Substitutions in a minibinder against a TlpA family protein

The target was a TlpA disulfide reductase family protein from Odoribacter.

Target sequence: MAAQAPDFTLPTPDGGQVSLYSVKGKLKIIDFWASWCGPCRMENPNMVKLYDDFKDKGLAVISVSLDERKAAWTQAIQKDGMPWVHVSDLKGWKSEVVKLYNVDSVPCILVLDENNRILAKNIRAEKLRAFVEERLGK

Starting binder sequence: QDEMYRRMERELREFIRENNGNVSPEDFMRWFFRRFGLNPDGDFGRFTRRDYDRLIDRDEFDLFQYLMDFYLYLIYR

All structures and binding outcomes here were computed by a prediction model, and none was measured.

Variant Pro25Ala + Phe44Met gave no appreciable change in predicted affinity. In the binder's second helix, Pro25 had rested against the target's Gly38 and Met42, and the smaller alanine kept only Met42. Loop position 44 grazed the target's Pro39 with either side chain. The starting design remained the incumbent.

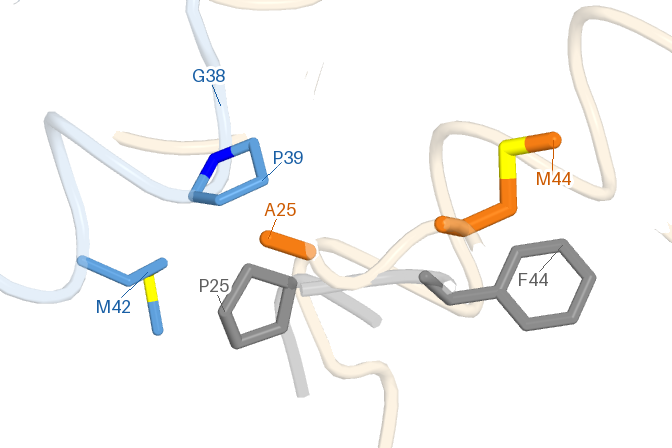
Pro25Ala + Phe44Met near target Gly38, Pro39 and Met42, with old side chains in gray, new ones in orange and target residues in blue. In every panel, a dashed line is a polar contact in that particular model; the text counts only contacts that most of the models share.

According to the model, Tyr52Thr + Met68His likely diminished binding. Tyr52, in the third helix, had hydrogen-bonded to the target's Glu68 and leaned on its Trp93, while Met68, in the fourth, covered target Gly38. The variant could not be placed reliably. Threonine may have been too short, or histidine too polar.

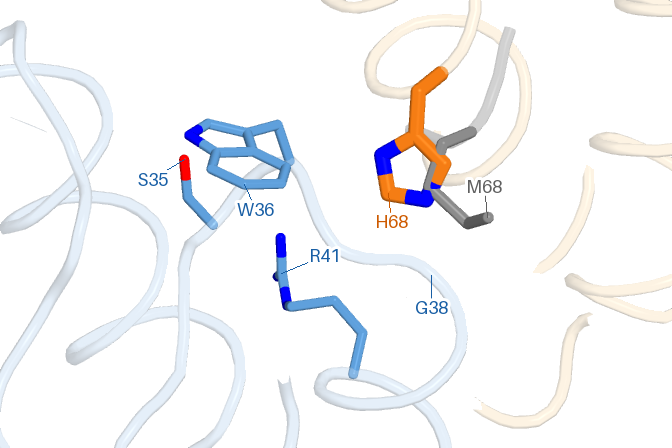
Met68His beside target Ser35, Trp36, Gly38 and Arg41.

The Phe61Leu + Asp69Met variant looked like a worse binder than the incumbent in the prediction. Both sites lay in the fourth helix. Leu61 preserved the contact with target Trp36, and Met69 reached the target's Arg41 and Lys79, though it could not pair with their charges. Despite added packing elsewhere, binder Arg46 lost its hydrogen bond to the backbone of target Pro107, which may have contributed.

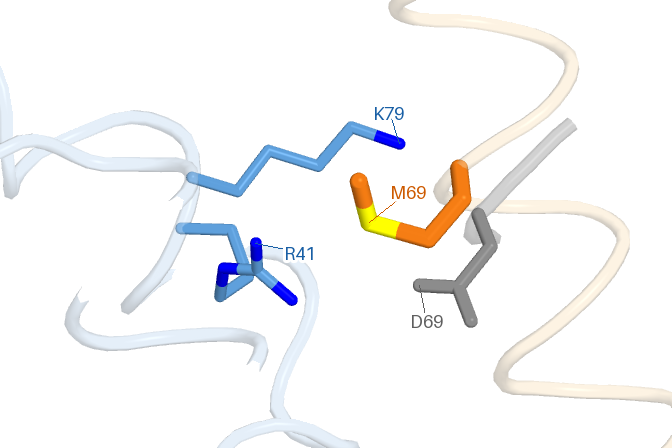
Asp69Met beside target Arg41 and Lys79.

When Arg46Gln + Thr48Arg was introduced into the incumbent, predicted binding held steady. In this binder loop, Gln46 reproduced the arginine's hydrogen bonds to target Ser105 and the Pro107 backbone, and Arg48 lay against Ser105 as threonine had. Hydrogen bonding therefore seemed to matter more than charge at position 46. The variant was not retained.

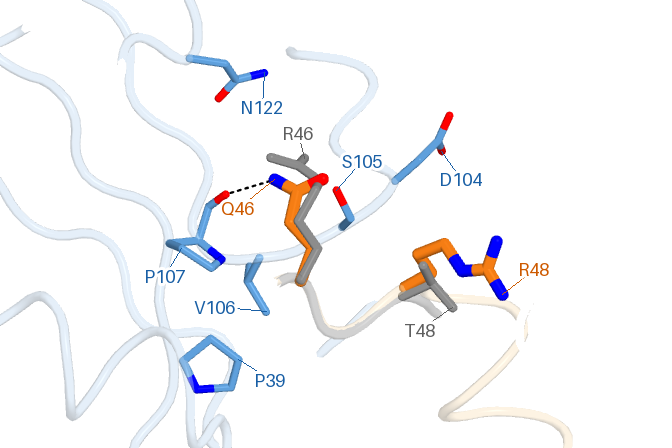
Arg46Gln + Thr48Arg beside the target stretch from Asp104 to Pro107.

The modelled complex with the Asp43Gln + Arg49Ile variant was much less tight than the incumbent's. Asp43, in the loop, had no consistent partner. Arg49, at the start of the third helix, had lain against target Trp93 and shared a backbone hydrogen bond with target Asp104. No dependable structure emerged, but arginine suits an aromatic face, making its removal the likelier cause.

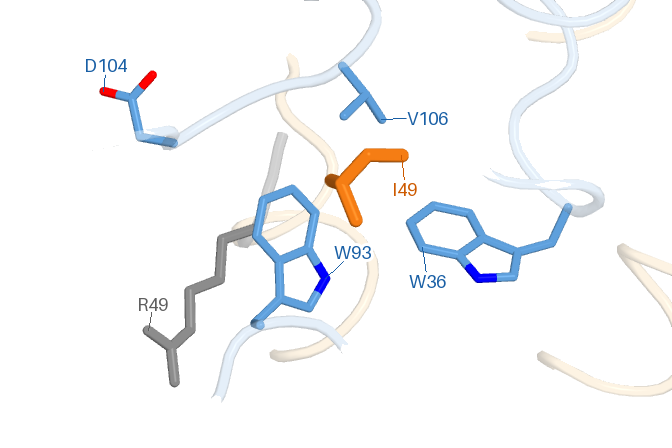
Arg49Ile laid onto the earlier design's pose, with target Trp36, Trp93, Asp104 and Val106.

With Arg49Val + Asp62Tyr, predicted binding went down sharply. The pair removed both the arginine against target Trp93 and the salt bridge from Asp62, in the fourth helix, to target Arg69. The binder's position again became uncertain. A short, branched residue may fit poorly at 49, although the lost salt bridge could also have been responsible.

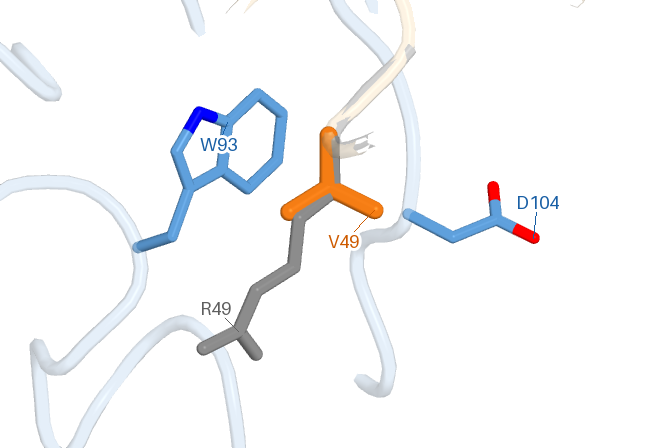
Arg49Val beside target Trp93 and Asp104.

Variant Asp43Glu + Phe61Trp showed essentially no change in computed affinity. Glu43 found no lasting partner. Trp61 stayed against target Trp36 and hydrogen-bonded to target Glu68, while binder Tyr52 lost its own bond to that glutamate. Binder Asp69 also replaced Asp62 in the salt bridge to target Arg69. These exchanges apparently cancelled, and the incumbent stood.

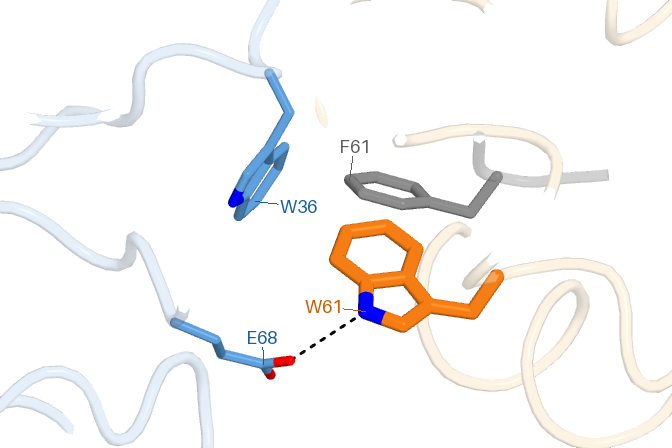
Phe61Trp beside target Trp36 and Glu68.

The model indicated that Tyr52Met + Leu72Tyr likely weakened binding severely, and it gave no trustworthy placement. Methionine lacked the ring and hydroxyl that Tyr52 had presented to target Trp93 and Glu68. Leu72, in the fourth helix, had sat against target Arg41, where tyrosine may have been too bulky.

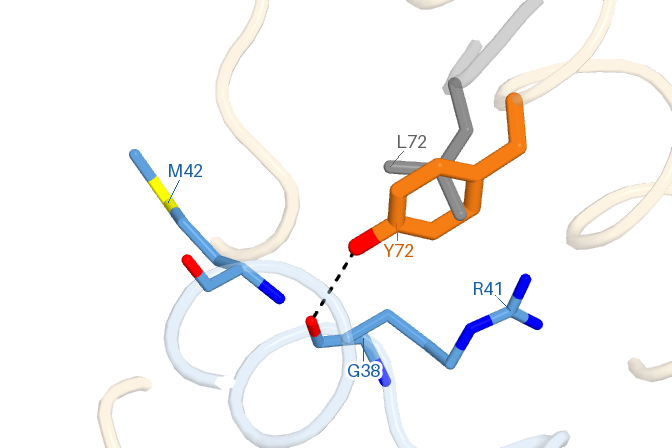
Leu72Tyr beside target Gly38, Arg41 and Met42.

The Gly45Leu + Phe47Trp variant looked like a far worse binder in the model. In the loop, Gly45 had skimmed the target's Pro39 and Pro107, while Phe47 nestled against target Trp36 and Cys37 and made a backbone hydrogen bond with Val106. The new arrangement was unresolved, but extra bulk at either site could have pushed the loop away.

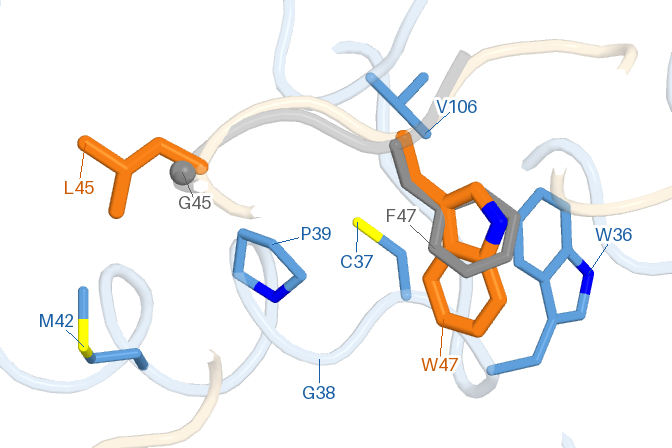
Gly45Leu + Phe47Trp among target Trp36, Cys37, Pro39 and Val106.

When Phe47Met + Asp69Glu was introduced, predicted binding improved. The flexible, nonpolar Met47 kept the contacts with target Trp36, Cys37 and Val106. Asp69 had lacked a stable partner, whereas the longer Glu69 formed salt bridges with the target's Arg41 and Lys79. Binder Pro25 also gained contact with target Pro39. The salt bridges offered a plausible explanation, though neither substitution was tested alone. This variant became the incumbent.

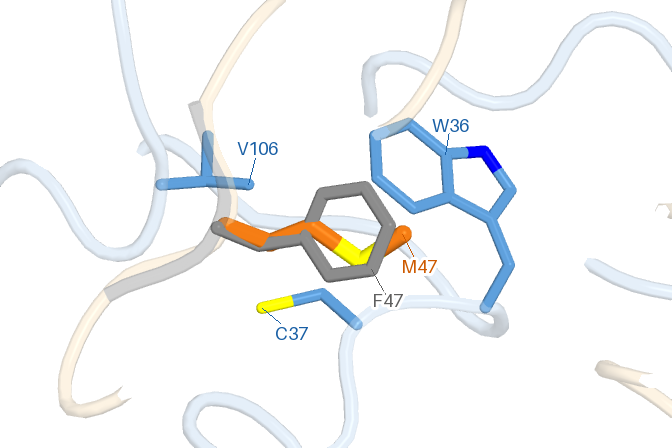
Phe47Met beside target Trp36, Cys37 and Val106.

The Tyr52Asn + Glu69Lys variant was predicted to bind far less tightly than the new incumbent, and its position was indeterminate. Asparagine removed a ring that now touched both target Trp36 and Trp93, along with the hydroxyl that bonded to target Glu68. Lysine put a positive charge where glutamate had faced target Arg41 and Lys79, presumably turning attraction into repulsion.

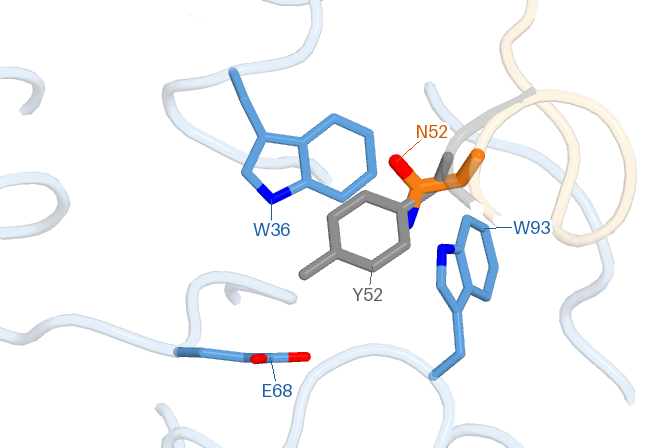
Tyr52Asn beside target Trp36, Glu68 and Trp93.

With Arg46Lys + Glu69Ser, computed binding went down. Lys46 still touched target Ser105 but lost the hydrogen bonds to it and to Pro107, despite keeping the charge. Ser69 made no salt bridges, and binder Met68 slipped off target Trp36. Either set of lost polar interactions could have explained the decline.

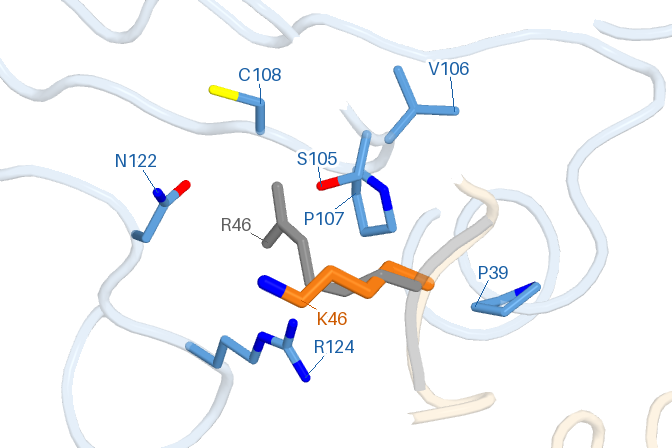
Arg46Lys beside target Ser105, Val106, Pro107 and Asn122.

Variant Glu69Asp + Leu72Val gave a loss in predicted affinity. Asp69 paired with target Arg41 but no longer with Lys79, and Val72 kept Arg41 but lost target Met42. Binder Met68 again left target Trp36. Each side chain kept its chemistry while losing a carbon, which suggested that reach mattered along the fourth helix.

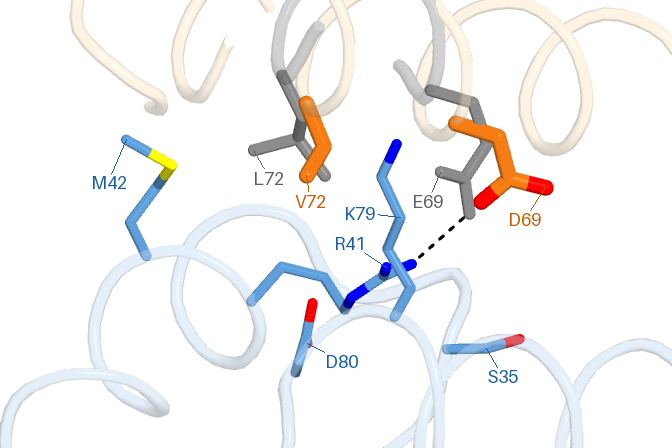
Glu69Asp + Leu72Val beside target Arg41, Met42 and Lys79.

By the model's account, Met29Glu + Met47Lys likely diminished binding greatly, leaving no credible bound arrangement. Met29, in the second helix, had covered target Pro39, and Met47 had lain against target Trp36 and Cys37. Both substitutions brought charge to nonpolar surfaces, where shedding water would probably be costly.

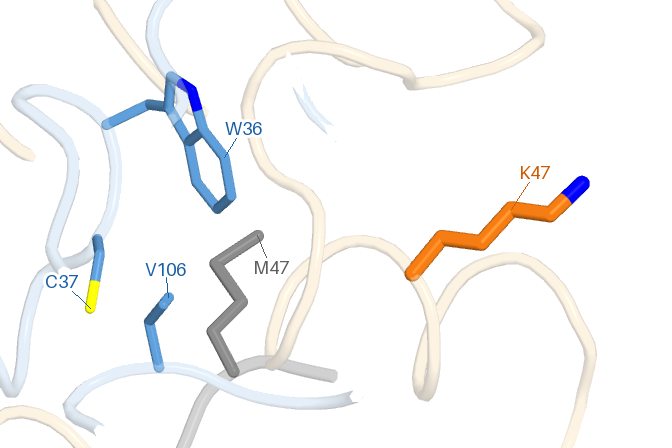
Met47Lys laid onto the earlier design's pose, with target Trp36, Cys37 and Val106.

The Thr48Ser + Glu60Tyr variant looked like a better binder in the prediction. Ser48 only brushed the target's Trp93, Asp104 and Ser105, where threonine had pressed against Ser105. Position 60, in the fourth helix, had no regular partner before or after, and binder Tyr76 lost contact with target Met42. The contacts did not explain the gain. Both substitutions were carried forward in the new incumbent.

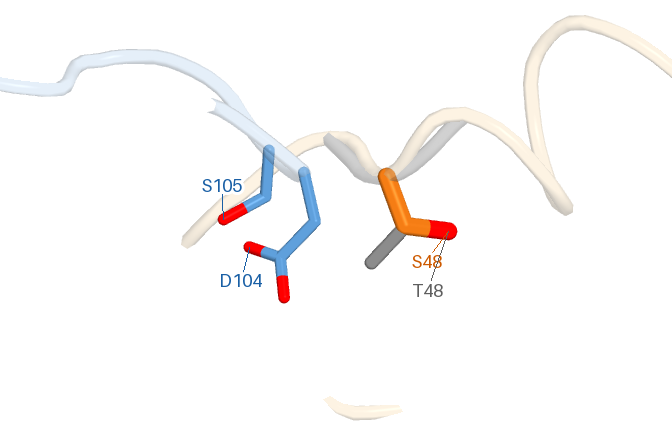
Thr48Ser beside target Asp104 and Ser105.

When Pro25Ala + Phe61Leu was introduced, modelled binding held steady. Ala25 gave up target Pro39 but kept Met42, which binder Tyr76 also regained, and Leu61 stayed against target Trp36. Both positions seemed to tolerate smaller nonpolar residues, hinting that the earlier decline with Phe61Leu + Asp69Met owed more to the methionine. The incumbent was unchanged.

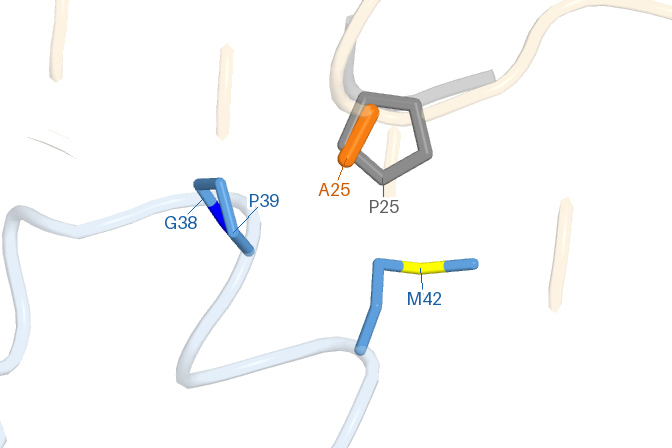
Pro25Ala beside target Gly38, Pro39 and Met42.

The Arg46Leu + Phe64Ile variant formed a much weaker predicted complex than the incumbent. Leu46 still lay against the target's Ser105 and Pro107, but its side chain could not hydrogen-bond to them. Ile64, in the fourth helix, lost only a glancing contact with target Trp36. The missing hydrogen bonds were the likelier cause, consistent with the glutamine and lysine variants at 46.

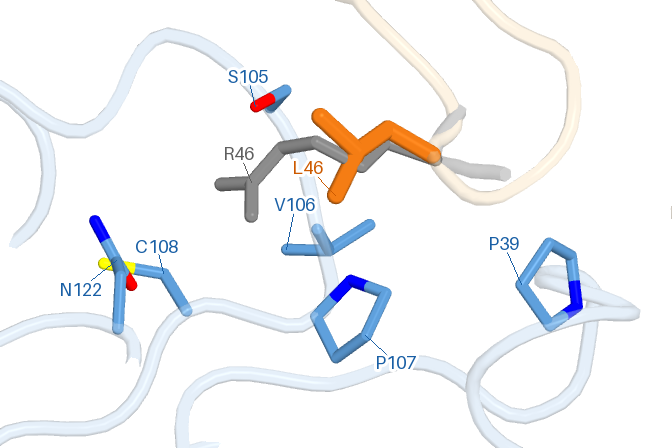
Arg46Leu beside target Pro39, Ser105, Val106 and Pro107.

With Met29Asn + Tyr71Trp, predicted binding went up. Asn29 retained only a light touch on target Pro39. In the fourth helix, Tyr71 had made no persistent contact, but the larger Trp71 reached target Met42. Binder Ile75 joined it there, while Tyr76 left target Pro45. Better burial of Met42 may have outweighed the losses, although the substitutions were not separated. This variant became the incumbent.

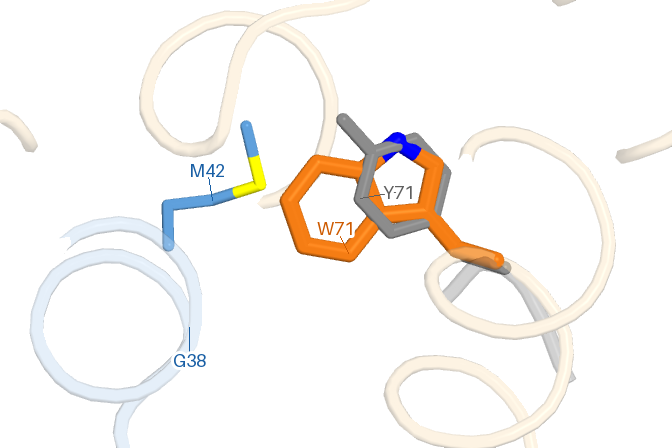
Tyr71Trp beside target Gly38 and Met42.

Variant Ile56Lys + Gln65Glu produced no real change in predicted affinity. Lys56, in the third helix, just reached target Glu68. In the fourth, Gln65 had hydrogen-bonded to target Ser35 and rested on Trp36. Glu65 traded these contacts for a salt bridge with target Arg69, but also approached the like-charged target Asp67. The effects seemed to offset, and the variant was not kept.

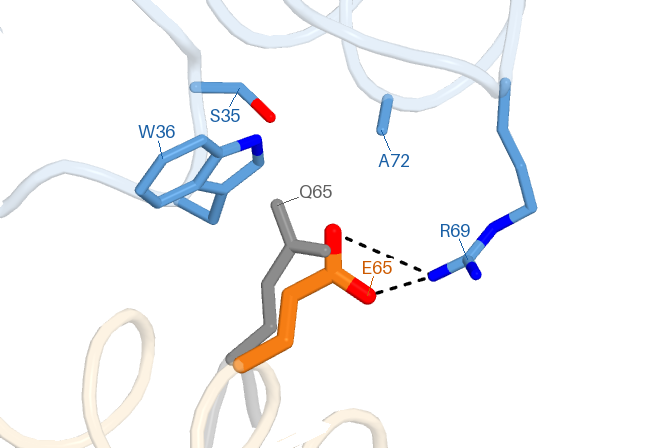
Gln65Glu beside target Ser35, Trp36, Arg69 and Ala72.

The best design overall carried Met29Asn + Phe47Met + Thr48Ser + Glu60Tyr + Asp69Glu + Tyr71Trp. It was predicted to bind far better than the starting design, with a confidently modelled interface.

Final binder sequence: QDEMYRRMERELREFIRENNGNVSPEDFNRWFFRRFGLNPDGDFGRMSRRDYDRLIDRDYFDLFQYLMEFWLYLIYR

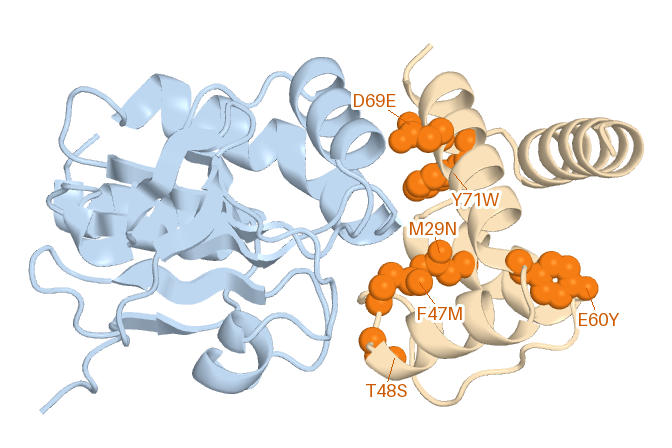
The final complex, with the target in pale blue, the binder in pale orange and side chains that differ from the start as orange spheres.

The predictions favored a binder loop fitted closely to the target's Asp104 to Pro107 stretch, with backbone hydrogen bonds from binder positions 47 and 49. They favored arginine or glutamine at 46 for hydrogen bonding, and methionine or phenylalanine at 47 against target Trp36 and Cys37. Arg49 and Tyr52 suited target Trp93, with the tyrosine also bonding to target Glu68. Every variant that replaced either fared worse, though always alongside another substitution.

Along the binder's fourth helix, the predictions favored glutamate at 69, long enough to reach both target Arg41 and Lys79, and nonpolar side chains at 68, 71, 72 and 75 over target Gly38, Arg41 and Met42. Binder Asp62 and Gln65 added polar contacts with target Arg69 and Ser35, while positions 25, 48 and 61 allowed some latitude. With the caution that all substitutions came in pairs, the predictions argued against lysine or leucine at 46, added bulk at 45 and 47, charge at 47, short branched residues at 49, loss of the ring at 52, a short, neutral or positive residue at 69, and valine or tyrosine at 72.